The starting design was a 63-residue minibinder aimed at a LytTR family transcriptional regulator from Erysipelothrix sp. Every structure and binding outcome here came from prediction, and none was measured.

Target sequence: MKINVIKDETMNEDEITVRVQKMTPEIQSWIEELNKTTLLGYRRGKAHHLDVNDCIFFETDDNGVYAHTHDAFYETKYKLYELESMLPSTFIRISKSGIVNMKQISALDQKLTSSRTVSFHNSPKIIYVSRKFYPLLKEKLAERSF

Starting design: SNPDIAVTVPASYFKDEKGELYINLKIRFLRVGGKMTDKEFLEEKEKIIDEYIEEVSKLVKNQ

A model of the two together, with the target as the first chain:
Amino acid sequence: MKINVIKDETMNEDEITVRVQKMTPEIQSWIEELNKTTLLGYRRGKAHHLDVNDCIFFETDDNGVYAHTHDAFYETKYKLYELESMLPSTFIRISKSGIVNMKQISALDQKLTSSRTVSFHNSPKIIYVSRKFYPLLKEKLAERSF
Amino acid sequence: SNPDIAVTVPASYFKDEKGELYINLKIRFLRVGGKMTDKEFLEEKEKIIDEYIEEVSKLVKNQ
Repeated sequence: MKINVIKDETMNEDEITVRVQKMTPEIQSWIEELNKTTLLGYRRGKAHHLDVNDCIFFETDDNGVYAHTHDAFYETKYKLYELESMLPSTFIRISKSGIVNMKQISALDQKLTSSRTVSFHNSPKIIYVSRKFYPLLKEKLAERSF
Repeated sequence: SNPDIAVTVPASYFKDEKGELYINLKIRFLRVGGKMTDKEFLEEKEKIIDEYIEEVSKLVKNQ
């Protein structure tokens, strides 16, 4: 069995390469689980393992940072800048207080009265987009249309 | 698990030019809340890397 480890102390990433004789179902399942991004969210004092793909947005207020699904929310231990480093590239910062899952967006509304909102598939929830971040979000959504 | 560190592990598999099969793990580390010293972080990284090496070793041991 051959295991090669490459360490990069400057990038906070280490790499392991392992030679295998065959791809068993156990190995395939393990690879799939590793690629699933999850985080702990807390609701009513109980911990939940959240698949981030089920989260529609993250939002902070004075009480903490919250992960939102279509119909629930969970307190997280992470700051927004930490979440930016952990989350897949389908997530984007939209304000000082919010990150949105672009795959979950159903509509982007713009009003002259300074209200810029994001709506989501299968949820009544909305989140506000700051004036600063709105052009970038609009650009990224247009790229996804390709 | 250590609440002061977050770990993600993008993983893939591939064949080389000779048809040999490989698993590739990219273990990414993030210090949560900035509480860990550099020494504590390096020690925790090594521990986590060793845990993944042990885990993959068990998965391939019967081949």

The binder's third strand lay alongside the target's stretch from Asn12 to Val20, joined to it by backbone hydrogen bonds. Side chains from this strand and the binder's helix met the target's Ile16, Val18, Trp30 and Leu34. Nearby, the strand's far end and the following loop reached the target's Tyr78, Glu82, Ser85 and Met86. Each round added mutations to the best binder so far, the working design.

The first round combined F14L, L30M, F41W and E46K. On the target, the binder's Phe14 had touched Thr17, Leu30 had rested against Glu82, Ser85 and Met86, Phe41 had grazed Asn12, and Glu46 had paired with Lys7. Computed binding was far weaker, with no reliable placement of the binder. Turning a salt bridge into two facing lysines may have hurt, though any of the mutations could have contributed.

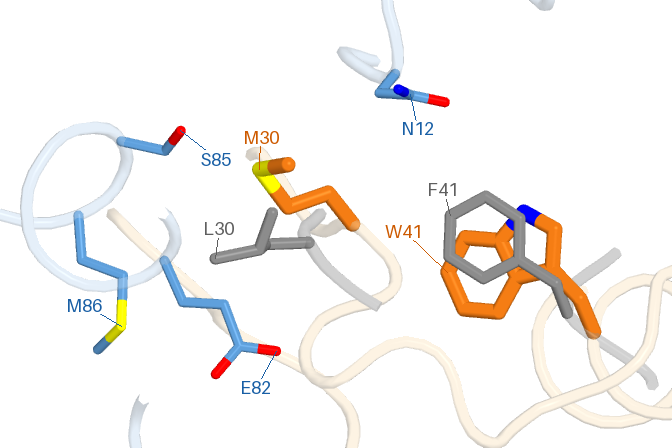
L30M and F41W, overlaid on the earlier pose, with old side chains gray, new ones orange and target Asn12, Glu82, Ser85 and Met86 blue. Each close-up shows one of several predicted models, with close polar atoms joined by dashes; the text goes by what most predictions agree on, which may be fewer bonds.

Next came L25N and Q63V. The binder's Leu25 had nestled against target Ile16 and Trp30, while Gln63 had hydrogen bonded to the backbone of target Gln21 and Lys22. Predicted binding deteriorated sharply, and the complex became uncertain. A polar amide probably suited the greasy surroundings of position 25 poorly, and valine could not supply glutamine's side-chain hydrogen bonds.

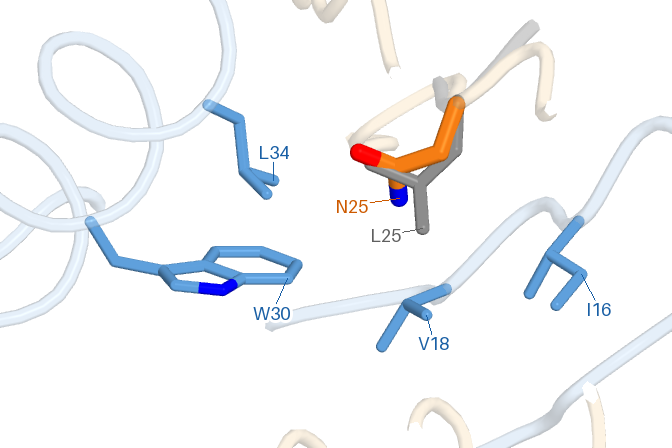
L25N beside target Ile16, Val18, Trp30 and Leu34.

Round three tried L30V, at the leucine facing target Glu82, Ser85 and Met86, and K45R, at a lysine salt-bridged to target Asp14. With these made, the binder was expected to bind better, and it became the working design. Val30 kept the same neighbors. Arg45 kept the salt bridge, leaned on target Asn12 and hydrogen bonded to the backbone of target Asp8. Arginine's broader reach may have helped, as may valine's preference for strands.

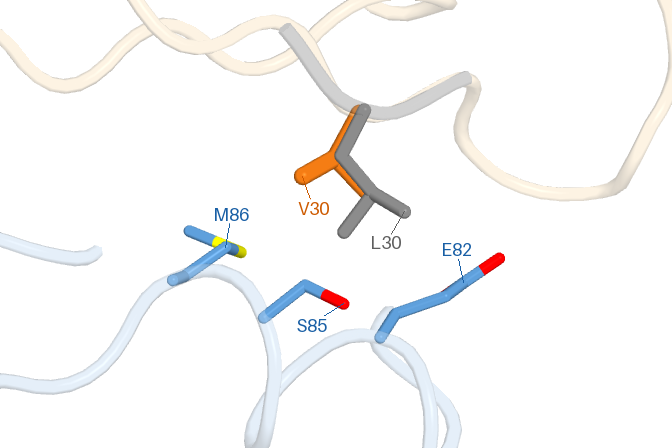
L30V against target Glu82, Ser85 and Met86.

N24T and L59P followed. The binder's Asn24 had hydrogen bonded to target Glu15 and Thr17, and Leu59 had lain against target Glu26 and Trp30. The calculation gave much weaker binding and no trustworthy arrangement. Proline lacks the backbone hydrogen that a helix needs, making it the likelier culprit, though threonine was not tested separately.

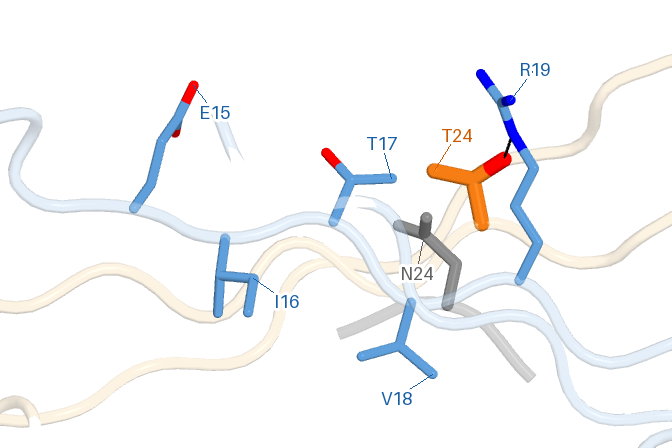
N24T across from the target strand from Glu15 to Arg19.

Round five made T8V and I27L, where the binder's threonine had touched target Met86 and its isoleucine target Ile16. Predicted binding improved, and both were carried forward. Val8 still met Met86, now with a methyl in place of a hydroxyl, plausibly a better match for methionine. Leu27 preserved the strand pairing and added side-chain contact with target Asp14.

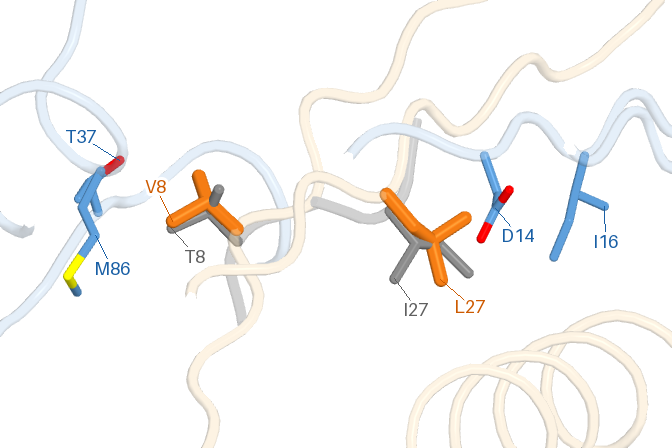
I27L and T8V with target Asp14, Ile16, Thr37 and Met86.

Then came R28M, F29Y, L59I and Q63P. The binder's Arg28 by now only brushed target Asn12, Glu13 and Ser85, and Phe29 lay on target Asp14. Leu59 touched target Glu26 and Trp30, and Gln63 held target Gln21 and Lys22. This variant was expected to bind worse. Tyr29 gained a hydrogen bond to Asp14, but Ile59 lost Glu26 and Pro63 made no lasting contact. Those losses, or removing a positive charge near the acidic Glu13, may have outweighed the gain.

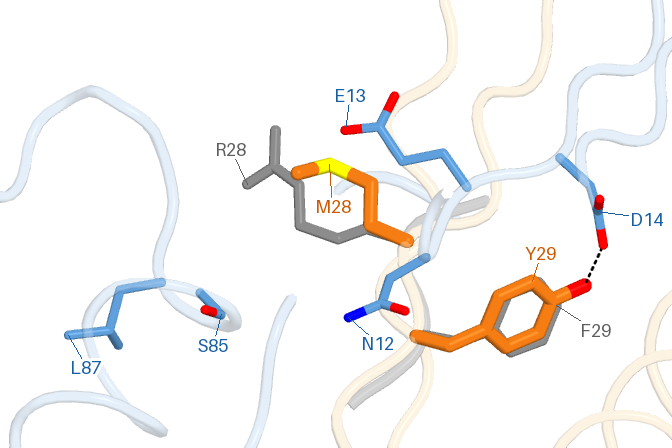
F29Y and R28M near target Asn12, Glu13, Asp14, Ser85 and Leu87.

Round seven replaced tyrosines with Y13E and Y22I. The binder's Tyr13 had touched target Met23 and Ile31, and Tyr22 had spanned target Thr17, Val18 and Arg19. Computed binding was essentially unaltered, so the working design stood. Glu13 in the binder kept the same partners, while Ile22 reached only Arg19. Neither ring appeared indispensable.

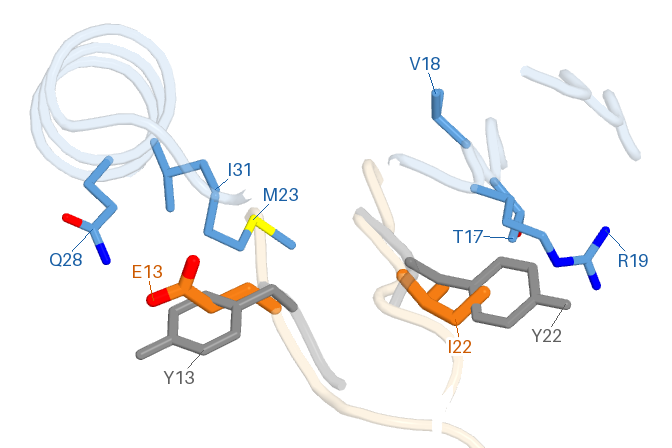
Y22I and Y13E with target Thr17, Val18, Arg19, Met23, Gln28 and Ile31.

The next pair was L25V and R28S, changing the leucine on target Ile16 and Trp30 and the arginine skimming target Asn12, Glu13 and Ser85. Modelled binding deteriorated. Val25 kept its backbone pairing, but its side chain traded Ile16 for target Leu34, and Ser28 made only glancing contact. Valine may have filled the space less well, though the lost charge could also have mattered.

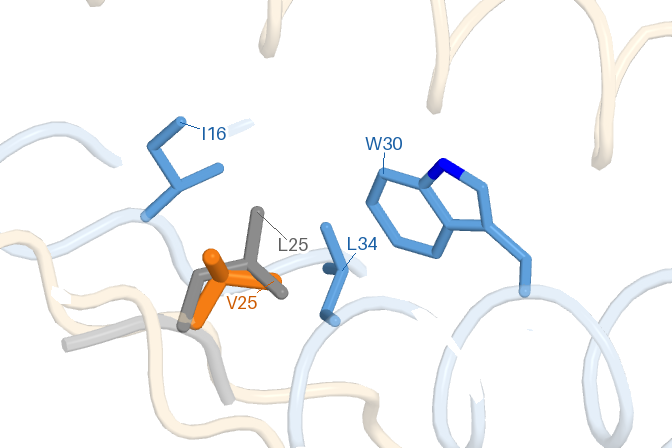
L25V among target Ile16, Trp30 and Leu34.

Round nine introduced V32E and Q63N. The binder's Val32 had rested on target Tyr78, and Gln63 on target Gln21 and Lys22. The result was expected to bind less well. Yet the binder's Glu32 formed a salt bridge with target Lys77 and a hydrogen bond with Tyr78, and Asn63 found hydrogen bonds to target Thr24 and Glu26. Such polar contacts may not have repaid the cost of shedding water, but the contacts alone gave no clear explanation.

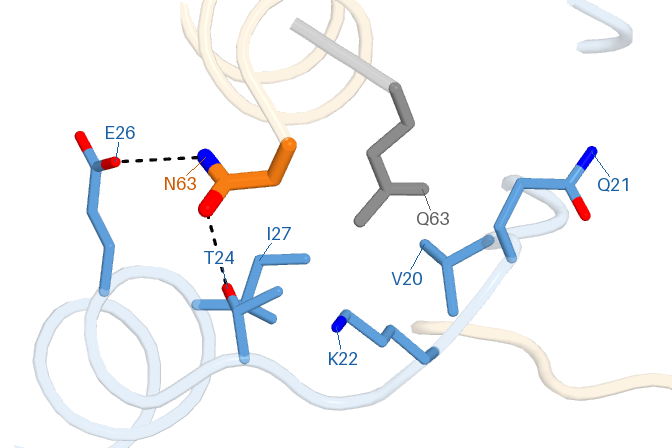
Q63N near target Val20, Gln21, Lys22, Thr24, Glu26 and Ile27.

V8I, L25D, V30M and E55L arrived together. The binder's Val8 and Val30 had shared target Met86, Leu25 had met target Ile16 and Trp30, and Glu55 had hydrogen bonded to that tryptophan. Computed binding was far weaker, and no dependable complex emerged. Burying aspartate's charge in a hydrophobic patch was a likely cause, although the other mutations clouded the attribution.

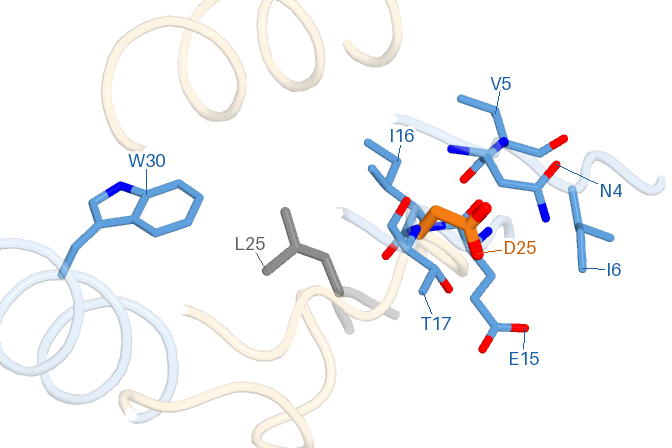
L25D, overlaid on the earlier pose, with target residues including Val5, Ile16 and Trp30.

Round eleven paired P3A, at a proline just reaching target Lys77, with L27Q, at the leucine on target Asp14 and Ile16. Predicted binding fell steeply, leaving the binder's position unresolved. Glutamine probably made a poor partner for Ile16, and losing proline may also have loosened the binder's first loop.

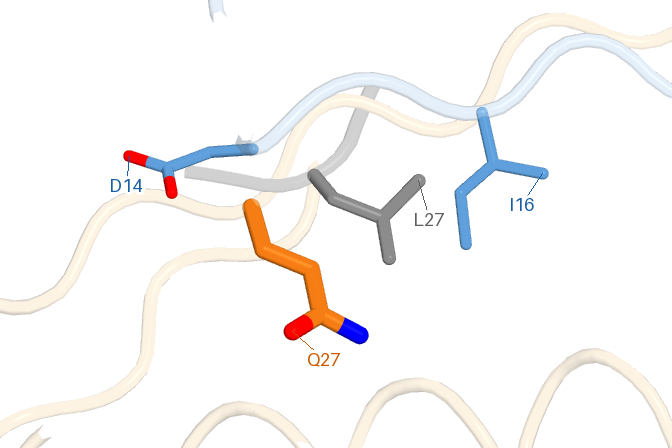
L27Q beside target Asp14 and Ile16.

L27I and R45K then restored starting residues. The binder's Leu27 had touched target Asp14 and Ile16, while Arg45 had engaged Asp14, Asn12 and the backbone of Asp8 and Met11 on the target. The variant was expected to bind about equally well and was not adopted. The binder's Ile27 still met Ile16, and Lys45 retained only the salt bridge. This suggested that the earlier gains owed more to the valines at 8 and 30 than to the extra contacts of leucine and arginine.

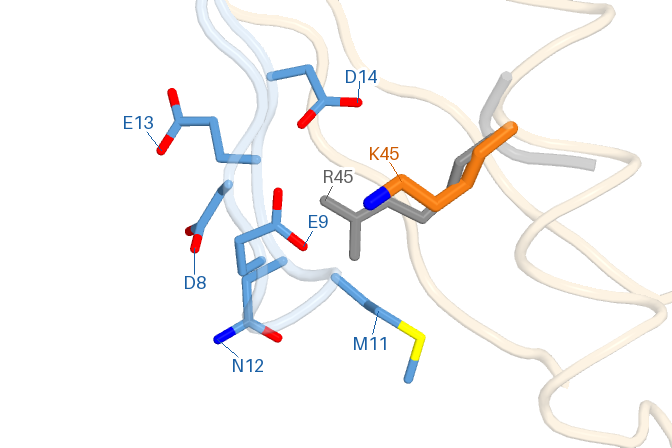
R45K with target Asp8, Glu9 and Met11 through Asp14.

Round thirteen tested Y22D and L25I. The tyrosine had covered target Thr17, Val18 and Arg19, and the leucine target Ile16 and Trp30. Computed binding was weaker. The binder's Asp22 formed a salt bridge with Arg19 but lost the other partners. Ile25, like valine before it, exchanged Ile16 for target Leu34, hinting that branching next to the backbone fitted poorly here, though aspartate's low preference for strands offered another explanation.

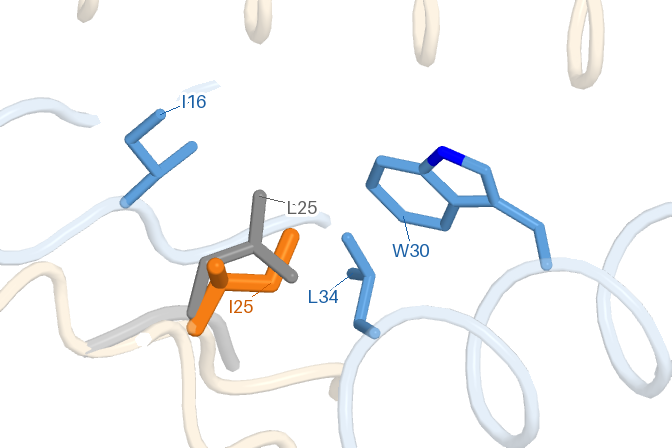
L25I among target Ile16, Trp30 and Leu34.

Next were N24R, at the asparagine bonded to target Glu15 and Thr17, and L27I, at the leucine on target Asp14 and Ile16. Predicted binding remained comparable, and neither was kept. Arg24 swapped the hydrogen bonds for a salt bridge with Glu15, apparently an even trade. The binder's Ile27 again held the strand pairing and the contact with Ile16.

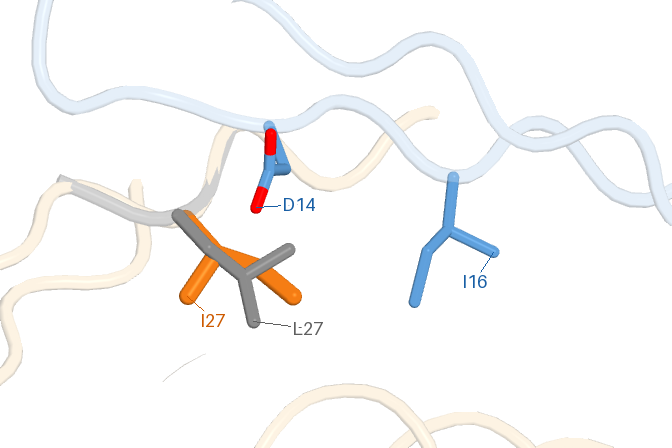
L27I beside target Asp14 and Ile16.

Round fifteen made R28L and R45D. The binder's Arg28 had hovered near target Glu13, and Arg45 had bridged to target Asp14 while holding the neighboring loop. The variant was expected to bind far worse, with no convincing docked structure. Aspartate would face another aspartate, and both positive charges were gone from beside this acidic stretch, so repulsion was a reasonable explanation.

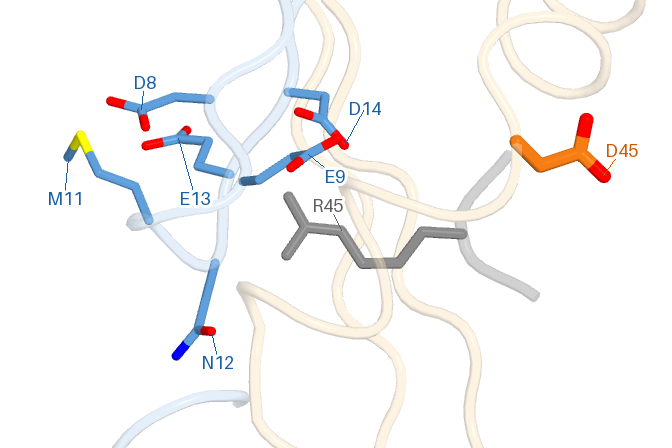
R45D, overlaid on the earlier pose, with target Asp8, Glu9 and Met11 through Asp14.

The following round combined A6K, N24R, S57A and L59V. On the target, the binder's Ala6 had touched Met86, Asn24 had bonded to Glu15 and Thr17, Ser57 had grazed Ile3, and Leu59 had met Glu26 and Trp30. Computed binding was tighter, and this became the working design. Lys6 kept Met86 and added a hydrogen bond to the backbone of target Thr38, while Arg24 paired with Glu15. Ala57 stayed peripheral and Val59 kept Trp30. Leu25 shifted from Ile16 to Leu34, so that shift alone could not explain the earlier setbacks. Since N24R had appeared neutral before, the others may have mattered more, but none was isolated.

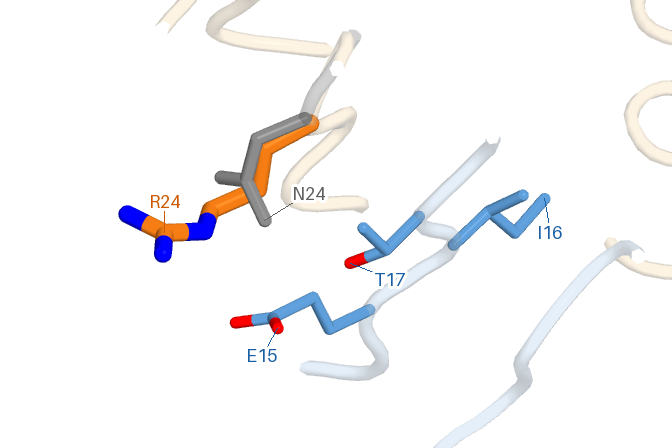
N24R facing target Glu15, Ile16 and Thr17.

Round seventeen tried V30I and I49T. The valine had sat on target Glu82, Ser85 and Met86, and the isoleucine on target Lys7, Asp14 and Ile16. Predicted binding stayed about level, leaving the working design in place. Ile30 kept the same partners. Thr49 lost Lys7 and Ile16 but hydrogen bonded to Asp14, perhaps offsetting the reduced packing.

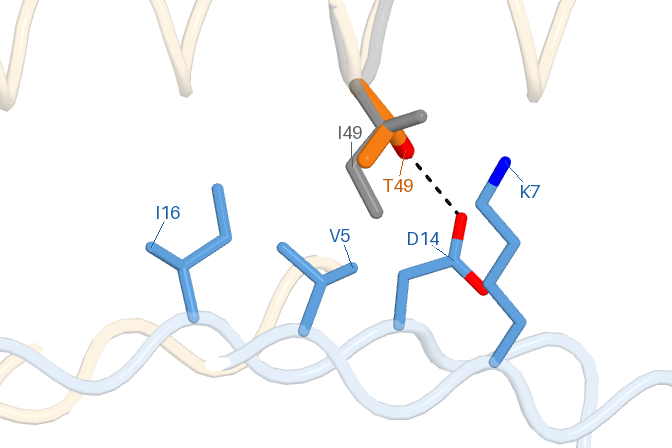
I49T near target Val5, Lys7, Asp14 and Ile16.

L21Q and R28A came next. The binder's Leu21 had lain across target Val20, Lys22 and Met23, and Arg28 now formed a salt bridge with target Glu13. The variant was expected to bind worse. The binder's new glutamine kept the strand pairing and bonded to the backbone of target Gln21, but gave up leucine's packing, while Ala28 could not maintain the salt bridge. Either loss could have been responsible.

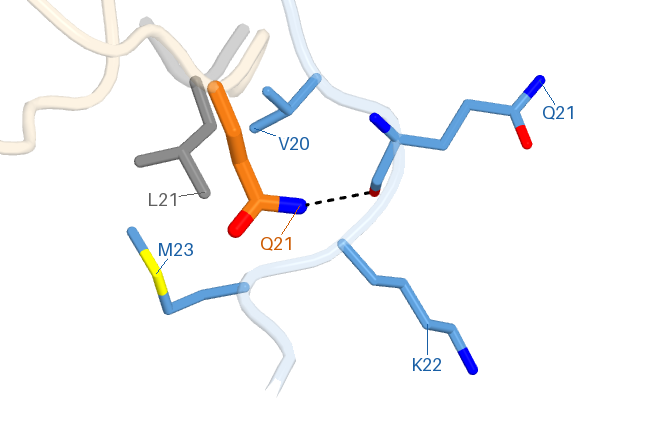
L21Q beside target Val20, Gln21, Lys22 and Met23.

Round nineteen brought V8L, at the valine on target Met86, and G33S, at a loop glycine whose backbone bonded to target Glu82. Computed binding was far weaker. Both contacts survived, but the binder's Val30 lost touch with target Glu82 and Ser85. A bulkier leucine or a less flexible loop may have displaced this corner, although the contacts hardly accounted for so large a drop.

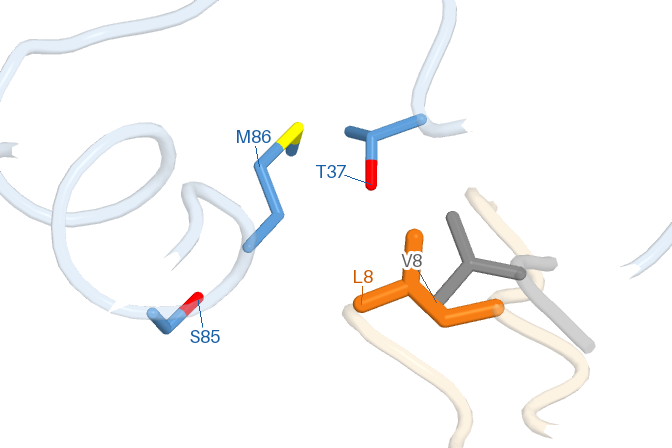
V8L near target Thr37, Ser85 and Met86.

The best design overall was the one from round sixteen, carrying A6K, T8V, N24R, I27L, L30V, K45R, S57A and L59V. Its predicted binding was far better than that of the starting design, and its interface was modelled with confidence.

Final design: SNPDIKVVVPASYFKDEKGELYIRLKLRFVRVGGKMTDKEFLEEREKIIDEYIEEVAKVVKNQ

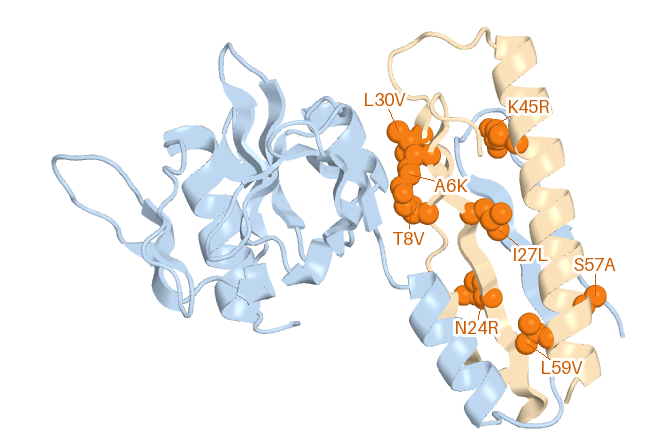
The final complex, with the target pale blue, the binder pale orange and the side chains changed from the start shown as orange spheres.

For this target, the predictions favored a binder strand paired along the target's Asn12 to Val20, with hydrophobic side chains at binder positions 21, 23, 25 and 27. Leucine did best at 25, near target Trp30 and Leu34, while either leucine or isoleucine served at 27, against target Ile16. Around target Met86, they favored valine at binder position 8 and valine or isoleucine at 30, with glycine retained at 33. The target's acidic Glu13 and Asp14 were best met by arginine at binder position 28 and arginine or lysine at 45, and its Glu15 accepted asparagine or arginine at 24.

Predicted binding suffered in variants with polar residues at binder positions 21, 25 or 27, reversed charges at 45 or 46, or proline in the helix. Because mutations always came in groups, these preferences remained inferences, but adding a hydrogen bond or salt bridge was repeatedly not enough to improve a design.